# Antibody variants against the Ig-like domain of human obscurin-like protein 1

Target sequence: PERIVHPAARSLDLHFGAPGRVELRCEVAPAGSQVRWYKDGLEVEASDALQLGAEGPTRTLTLPHAQPEDAGEYVCETRHEAITFNVILAEPPVQ

Starting antibody Fv, with heavy (HC) and light (LC) chains each numbered sequentially: VH: QVQLVQSGAEVKKPGASVKVSCKASGYSFLSGLMHWVRQAPGQGLEWMGRIRPNSGSTKYAPRLQDRVTMTRDTSTSTVYMELSSLRSEDTAVYYCARWGFFEKKQSYWGQGTTVTVSS VL: DVVMTQSPLSLPVTLGQPASISCKSSQSLVGRYGNKGLNWFQQRPGQSPRRLIYEISNRSSGVPDRFSGSGSGTDFTLKISRVEAEDVGVYYCMQILQSPYTFGQGTRLEIK

This is the structural model for those sequences.
Amino acid sequence: PERIVHPAARSLDLHFGAPGRVELRCEVAPAGSQVRWYKDGLEVEASDALQLGAEGPTRTLTLPHAQPEDAGEYVCETRHEAITFNVILAEPPVQ
Amino acid sequence: QVQLVQSGAEVKKPGASVKVSCKASGYSFLSGLMHWVRQAPGQGLEWMGRIRPNSGSTKYAPRLQDRVTMTRDTSTSTVYMELSSLRSEDTAVYYCARWGFFEKKQSYWGQGTTVTVSS
Amino acid sequence: DVVMTQSPLSLPVTLGQPASISCKSSQSLVGRYGNKGLNWFQQRPGQSPRRLIYEISNRSSGVPDRFSGSGSGTDFTLKISRVEAEDVGVYYCMQILQSPYTFGQGTRLEIK
Repeated sequence: PERIVHPAARSLDLHFGAPGRVELRCEVAPAGSQVRWYKDGLEVEASDALQLGAEGPTRTLTLPHAQPEDAGEYVCETRHEAITFNVILAEPPVQ
Repeated sequence: QVQLVQSGAEVKKPGASVKVSCKASGYSFLSGLMHWVRQAPGQGLEWMGRIRPNSGSTKYAPRLQDRVTMTRDTSTSTVYMELSSLRSEDTAVYYCARWGFFEKKQSYWGQGTTVTVSS
Repeated sequence: DVVMTQSPLSLPVTLGQPASISCKSSQSLVGRYGNKGLNWFQQRPGQSPRRLIYEISNRSSGVPDRFSGSGSGTDFTLKISRVEAEDVGVYYCMQILQSPYTFGQGTRLEIK
């Protein structure tokens, strides 16, 4: 079976300040396992705003300049397993 | 082979609830999303919502959000859709469907479950 | 909600001739992340729907190559290069870019 071995949690919350860099990372086994990435249930692809990486067992999704509208539910999925990253816009400090 | 097998037809009175099941086999249940779509007699298709079986995370169409609940049982590879406070306009065929599977060319629909709401 | 408008709603076609179905969306279906949120479904009489096209132009498994999808932004087209008897049914476009997902009204294809 193709697995997501790290993180062990199946759902994680991540807070970010916008604009800012966000990186989502997981490790798969076997190391060559193919993954797909989703935002809010729709598969995403690499673009100027969103980078996808794969190196050894590591799979990454990077938002180099995340904006407030980049908050949402991101999923990394193998054939057999998935992990959810809840990307949450941090509230700016009260003035 | 991949199959989505739904529970049988239901006849309900207004104000009651219905719970439709969809049992998946032949693929990894915890991967992807399961959608629910309904079709009133002679009408088009209406998306009701979806569930991610891995996490149980759901999204519902706002028009139905007050009355619909989707759940899953990972031990039986089954998703459920429950619609409460039934009205005659809820009479429809209800489908579970999976598209956007890991092998993107694949998609599957259940056979449909007829729910009839009559006084 | 994103409104999906199909035309024509009724499409009589002679066997062996081409058919074309238009679908327009009230908002662009090419997302911020390059994702393409437009599918086409076929529902034969008495059957569950099946997906024909995903991501605007890609055929699902088992779909004959006489079916093709195209389009950009808000205007999309499903084409059947040579209509066969088995193509009778209702065709729906569906956007999956943003919740709630919405379908077009359907186009009924009949052999005349």

All structures and outcomes here were computed, and nothing was measured in the lab.

## HC Ser28 to Leu, Asn54 to Val and Ser55 to Thr; LC Tyr101 to His

HC Ser28 and Asn54 hydrogen-bonded to the target backbone at His80 and Ala82, respectively. HC Ser55 grazed target Thr84, and LC Tyr101 grazed target Asp40 and Gly41.

Under these four changes, the predicted interface became neither stronger nor weaker, so the start remained the incumbent, or best design so far. Both hydrogen bonds disappeared, but HC Tyr27 reached target Arg79 and His80, perhaps compensating.

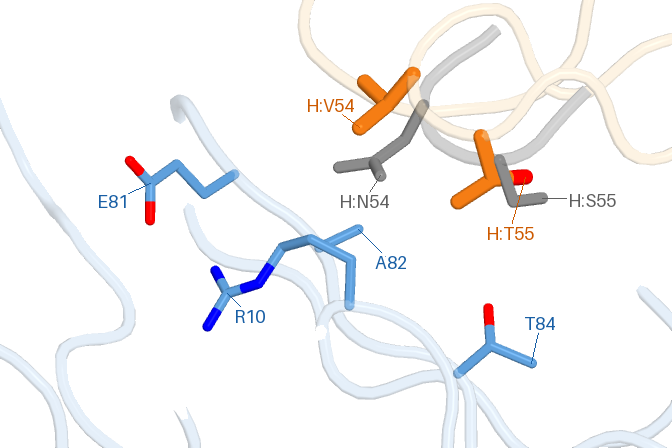
HC Asn54 to Val and Ser55 to Thr (old gray, new orange), with target Arg10, Ala82 and Thr84 (blue). Throughout, dashed lines are the polar contacts of just the one model drawn; a bond that most other predictions lack is treated as absent in the text.

## LC Tyr33 to Met

LC Tyr33 lay against target Lys39, Val44 and Leu50 and hydrogen-bonded to Asp70. According to the model, methionine left binding essentially unaffected. It kept a backbone hydrogen bond to target Glu45 and reached Leu63 and Tyr74, so wider packing may have offset the lost Asp70 bond.

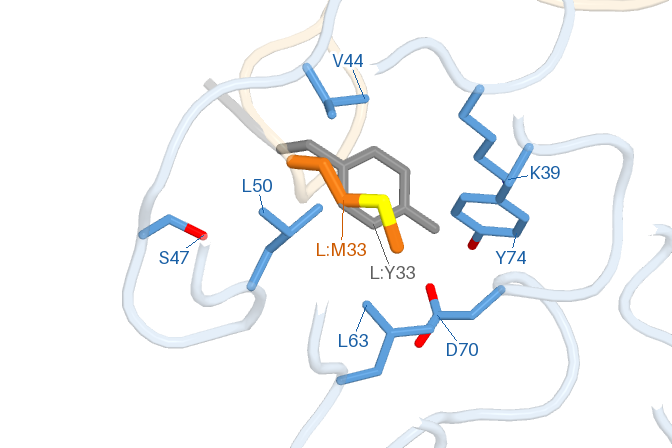
LC Tyr33 to Met, with target Val44, Leu50, Leu63 and Tyr74.

## HC Ser31 to Thr

HC Ser31 hydrogen-bonded to target Glu77. In the threonine variant, the binder's predicted hold was far stronger, making it the incumbent. Thr31 nestled against target His80 and Glu81, suggesting that its extra methyl group filled space that serine left empty.

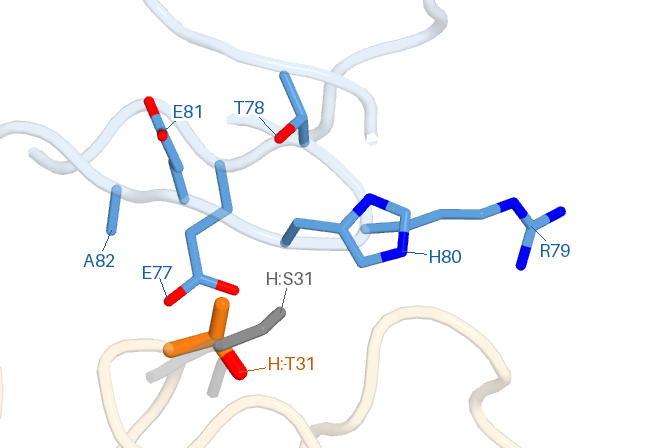
HC Ser31 to Thr, with target Glu77, His80 and Glu81.

## HC Arg52 to Ile

HC Arg52 formed salt bridges with target Glu73 and Glu77 and leaned on Val75. The computed verdict on isoleucine was roughly unchanged binding, and arginine stayed. Ile52 only skimmed the target, but new packing of HC Leu33 against target Tyr38 and Gly41 may have balanced the loss.

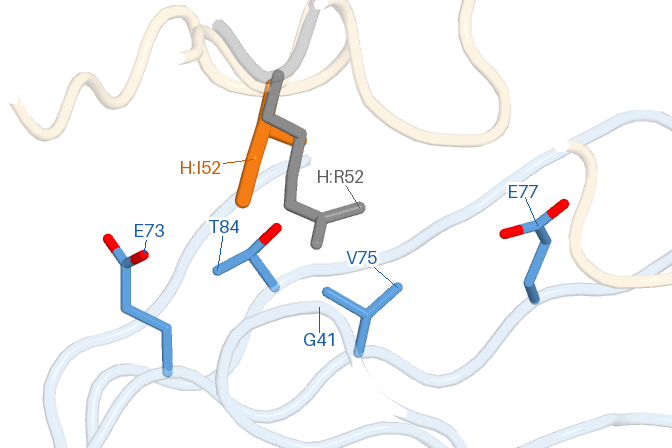
HC Arg52 to Ile, with target Glu73, Val75 and Glu77.

## HC Ser28 to Gln

HC Ser28 rested against target His80. Glutamine, compared with the incumbent, was predicted to preserve affinity and was not kept. It touched the same histidine, so its extra length apparently added little.

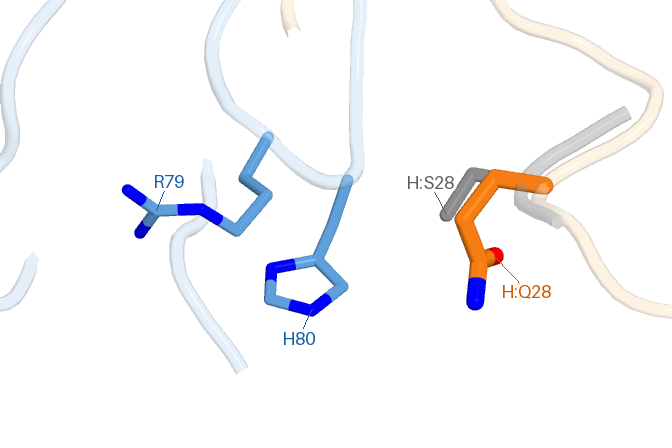
HC Ser28 to Gln, with target Arg79 and His80.

## LC Arg32 to Asn

LC Arg32 made salt bridges with target Glu69 and Asp70. With asparagine, the modelled interface was about as strong, and the incumbent stood. Asn32 made no lasting contact, while HC Lys59 paired with target Asp40. The original bridges may have been worth little, as is common where water competes for charges.

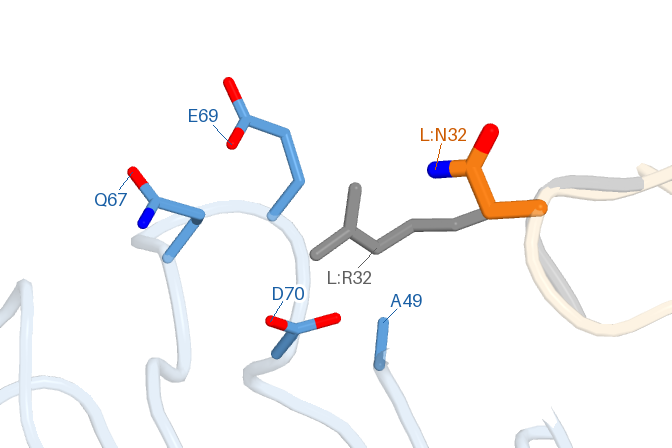
LC Arg32 to Asn, with target Glu69 and Asp70.

## HC Lys104 to Tyr

HC Lys104 formed a salt bridge with target Glu43 while lying against the like-charged Arg36. The model indicated that tyrosine greatly decreased binding. Tyr104 found no stable partner, and contacts shifted in both chains. Losing the Glu43 pairing probably outweighed any relief from repulsion.

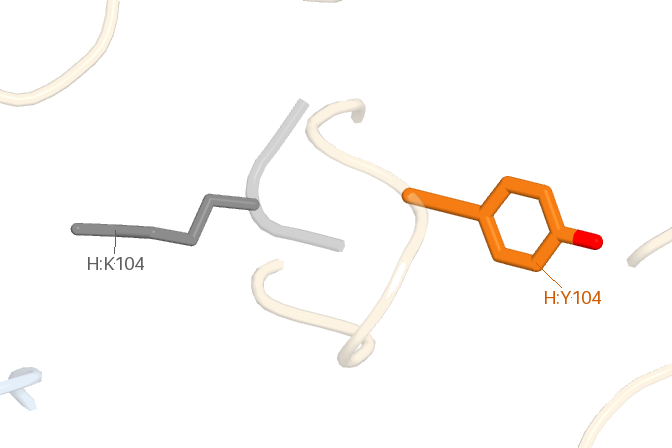
HC Lys104 to Tyr, with the old binder laid onto the new pose.

## LC Gly37 to Ala

LC Gly37 only brushed target Leu42. In the alanine variant, the predicted hold was probably weaker, so glycine stayed. The new methyl group met Leu42, but HC Arg50 lost its salt bridge to target Glu73, and HC Asn54 its bond to target Ala82. Those distant losses may have outweighed the local gain.

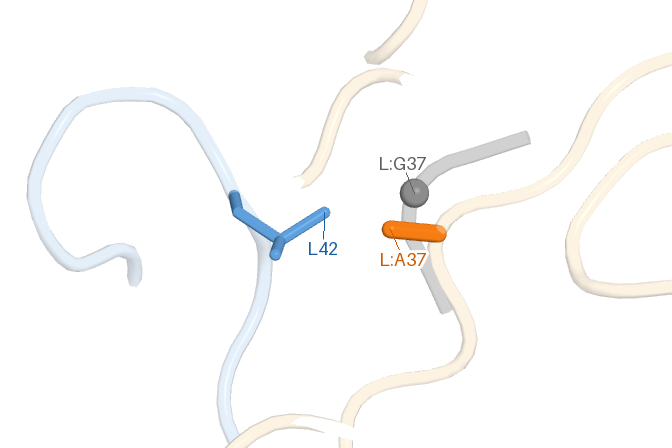
LC Gly37 to Ala, with target Leu42.

## HC Thr31 to His

HC Thr31 sat against target His80 and Glu81. The computed verdict on histidine was sharply reduced binding. His31 shifted toward target Ala82, while HC Gly32 and Arg50 lost their links to target Glu77 and Glu73. The ring was probably too bulky for the original pose.

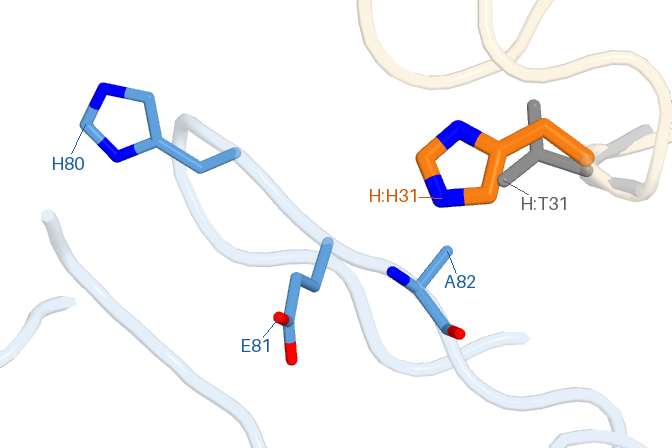
HC Thr31 to His, with target His80, Glu81 and Ala82 and the old binder laid onto the new pose.

## HC Arg52 to Asp

HC Arg52 paired with target Glu73 and Glu77. Relative to the incumbent, aspartate was predicted to reduce affinity severely. Asp52 hydrogen-bonded to target Thr84 but placed a negative charge beside Glu73, likely turning attraction into repulsion.

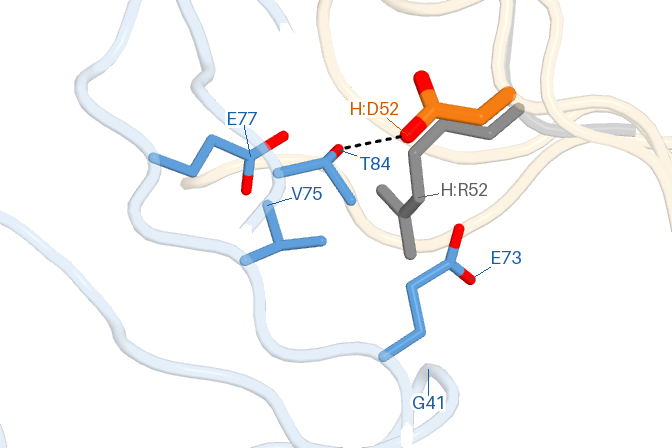
HC Arg52 to Asp, with target Glu73, Glu77 and Thr84.

## LC Tyr33 to Phe

LC Tyr33 bonded to target Asp70 from among Lys39, Val44 and Leu50. Under the change to phenylalanine, the predicted interface became stronger, giving a new incumbent. Phe33 lost that bond but extended its packing to target Ala49, Leu63, Asp70 and Tyr74. Since methionine had made similar contacts without benefit, this largely hydrophobic pocket seemed to prefer a rigid, nonpolar ring.

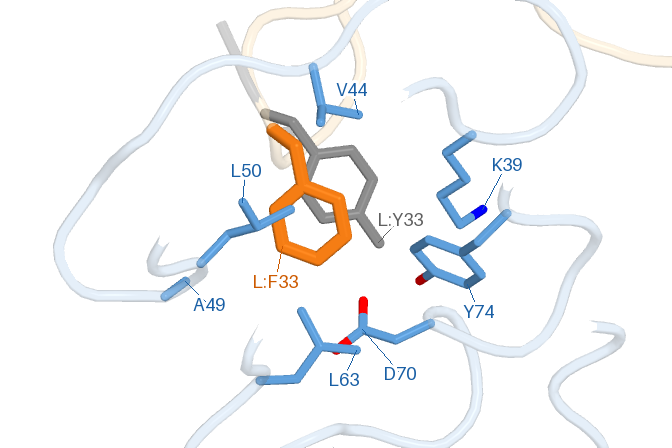
LC Tyr33 to Phe, with target Val44, Ala49, Leu50, Leu63 and Tyr74.

## HC Arg52 to Leu

In this incumbent, HC Arg52 made a salt bridge with target Glu73 and touched Val75. According to the model, leucine decreased binding. It contacted target Glu73, Val75 and Thr84 without pairing charges, and HC Glu103 lost its bridge to target Arg79. Isoleucine had survived similar losses in the previous incumbent, so the contacts did not fully explain this result.

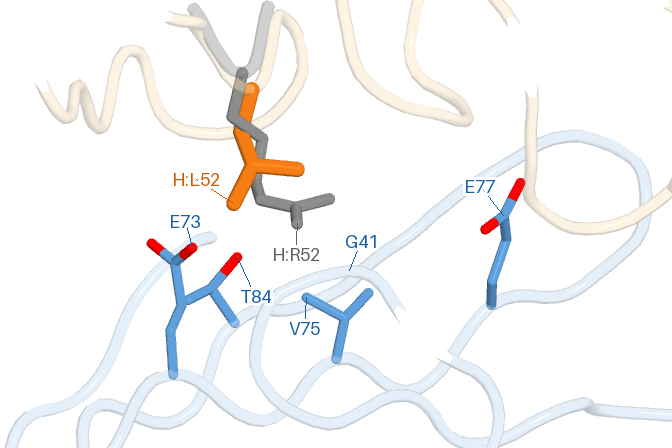
HC Arg52 to Leu, with target Glu73, Val75 and Thr84.

## HC Lys104 to Gln

HC Lys104 still paired with target Glu43 beside Arg36. In the glutamine variant, the modelled hold was weaker. Gln104 merely grazed target Tyr38 and Glu43. Together with the tyrosine result, this suggested that the positive charge mattered.

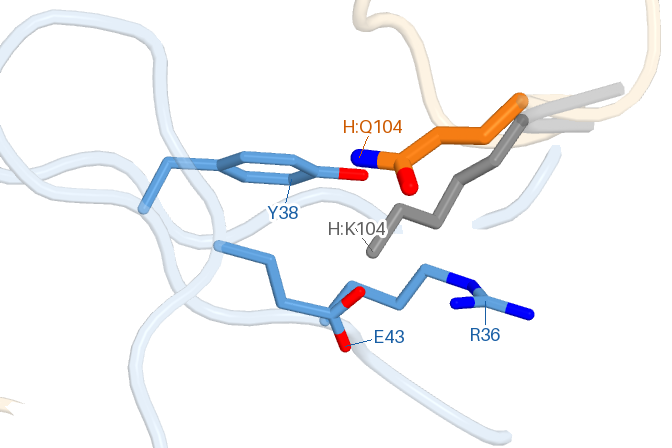
HC Lys104 to Gln, with target Arg36, Tyr38 and Glu43.

## HC Arg52 to Leu, Ser55 to Asp and Trp99 to Gln; LC Asn35 to Ser

HC Arg52 paired with target Glu73, HC Ser55 brushed target Ser11, HC Trp99 had no persistent target contact, and LC Asn35 lay against target Leu42. The computed verdict on the combination was improved binding, and all four changes entered the incumbent.

HC Leu52 rested on target Glu73, while HC Asp55 met target Ser11 and hydrogen-bonded to Thr84. HC Gln99 and LC Ser35 bonded to the target backbone at Gly41 and Glu43, respectively. Leucine alone had been unfavorable, so its companions presumably compensated, though this variant could not separate their effects.

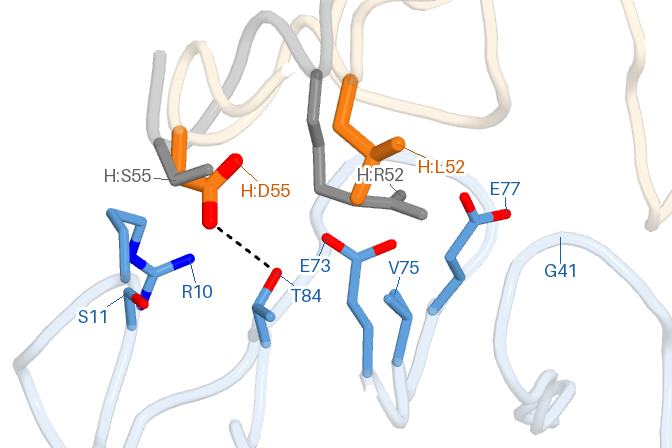
HC Arg52 to Leu and Ser55 to Asp, with target Ser11, Glu73 and Thr84.

## HC Asp55 to Ser

HC Asp55 engaged target Ser11 and Thr84. Restoring serine was predicted to reduce affinity compared with the incumbent. Ser55 scarcely reached target Glu73 and Thr84. This reversal isolated a contribution from aspartate, plausibly its Thr84 hydrogen bond and Ser11 packing.

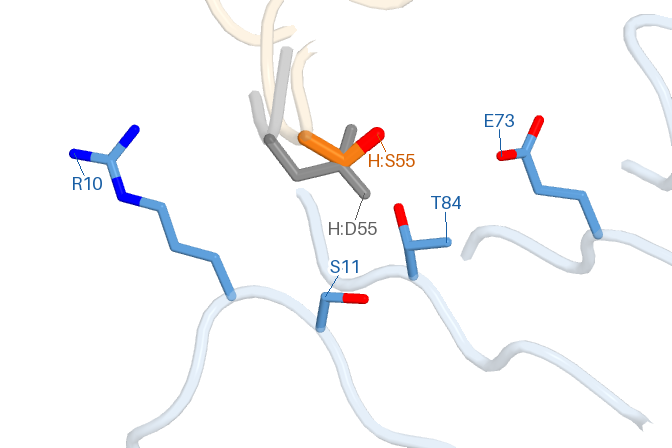
HC Asp55 to Ser, with target Ser11, Glu73 and Thr84.

## LC Gly37 to Ala in the updated incumbent

LC Gly37 still made only glancing contact with target Leu42. With alanine, the predicted interface became slightly stronger, and the change was kept. Ala37 again met Leu42, although HC Phe101 and LC Leu97 lost their packing there. This time HC Arg50 retained its bridge to target Glu73, which may explain why the same change fared differently.

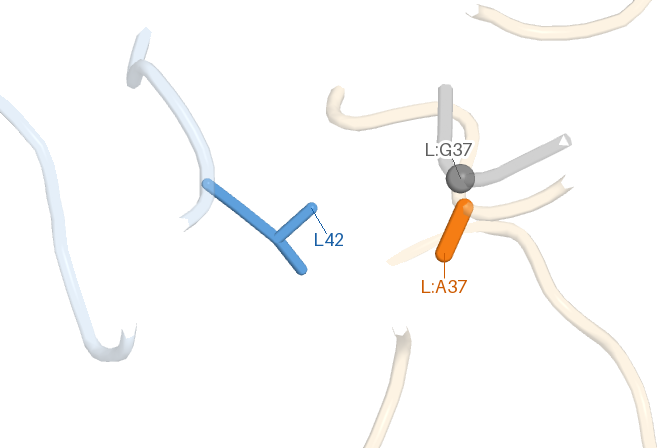
LC Gly37 to Ala, with target Leu42.

## HC Asn54 to Ser

HC Asn54 hydrogen-bonded to the target backbone at Arg10 and Ala82. In the model, serine left binding about the same, so asparagine stayed. Ser54 touched both only lightly, but new links from HC Asp55 to target Ser11 and HC Lys59 to target Asp40 may have made up the difference.

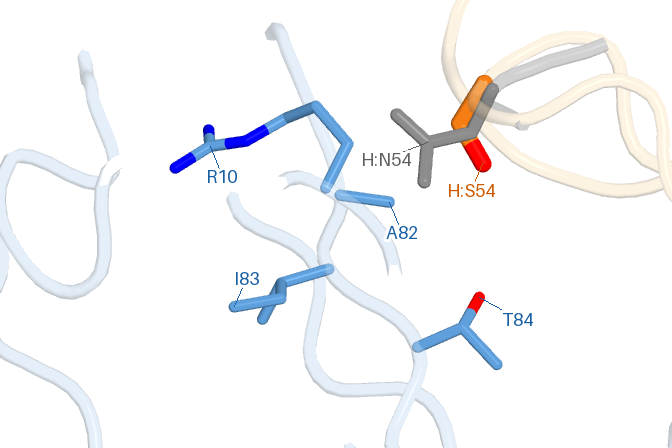
HC Asn54 to Ser, with target Arg10, Ala82 and Thr84.

## The final design and what the target favored

The best design carried HC Thr31, Leu52, Asp55 and Gln99 with LC Phe33, Ser35 and Ala37. Its interface was confidently modelled, and its predicted binding was far better than the start's.

Final sequence: VH: QVQLVQSGAEVKKPGASVKVSCKASGYSFLTGLMHWVRQAPGQGLEWMGRILPNDGSTKYAPRLQDRVTMTRDTSTSTVYMELSSLRSEDTAVYYCARQGFFEKKQSYWGQGTTVTVSS VL: DVVMTQSPLSLPVTLGQPASISCKSSQSLVGRFGSKALNWFQQRPGQSPRRLIYEISNRSSGVPDRFSGSGSGTDFTLKISRVEAEDVGVYYCMQILQSPYTFGQGTRLEIK

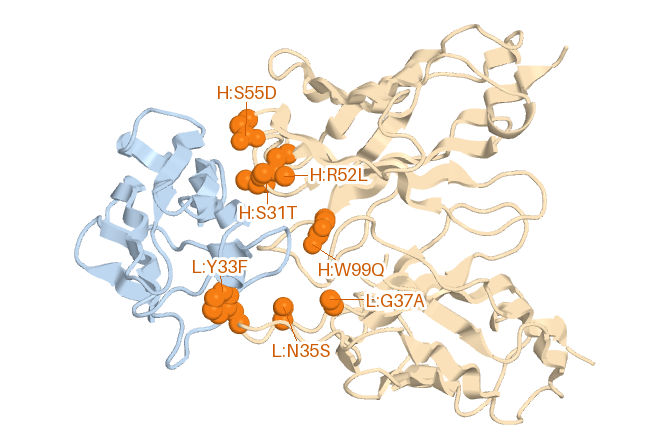
The final complex, with the target pale blue, the binder pale orange and side chains differing from the start as orange spheres.

The predictions favored a small, branched side chain at HC 31 against target His80 and Glu81, and a nonpolar aromatic ring at LC 33 among target Val44, Leu50 and Leu63. They also favored lysine at HC 104 opposite target Glu43, and aspartate at HC 55 beside target Ser11 and Thr84. HC Phe101 and Phe102 packed around target Arg36, and HC Arg50 paired with target Glu73, but none of these was varied.

HC 28, HC 54 and LC 32 tolerated the replacements tried. HC Leu52 and LC Ala37 depended on the surrounding sequence, while HC Gln99 and LC Ser35 were never tested alone. The predictions argued against a bulky ring at HC 31, an acid at HC 52 beside target Glu73, and removing the positive charge at HC 104.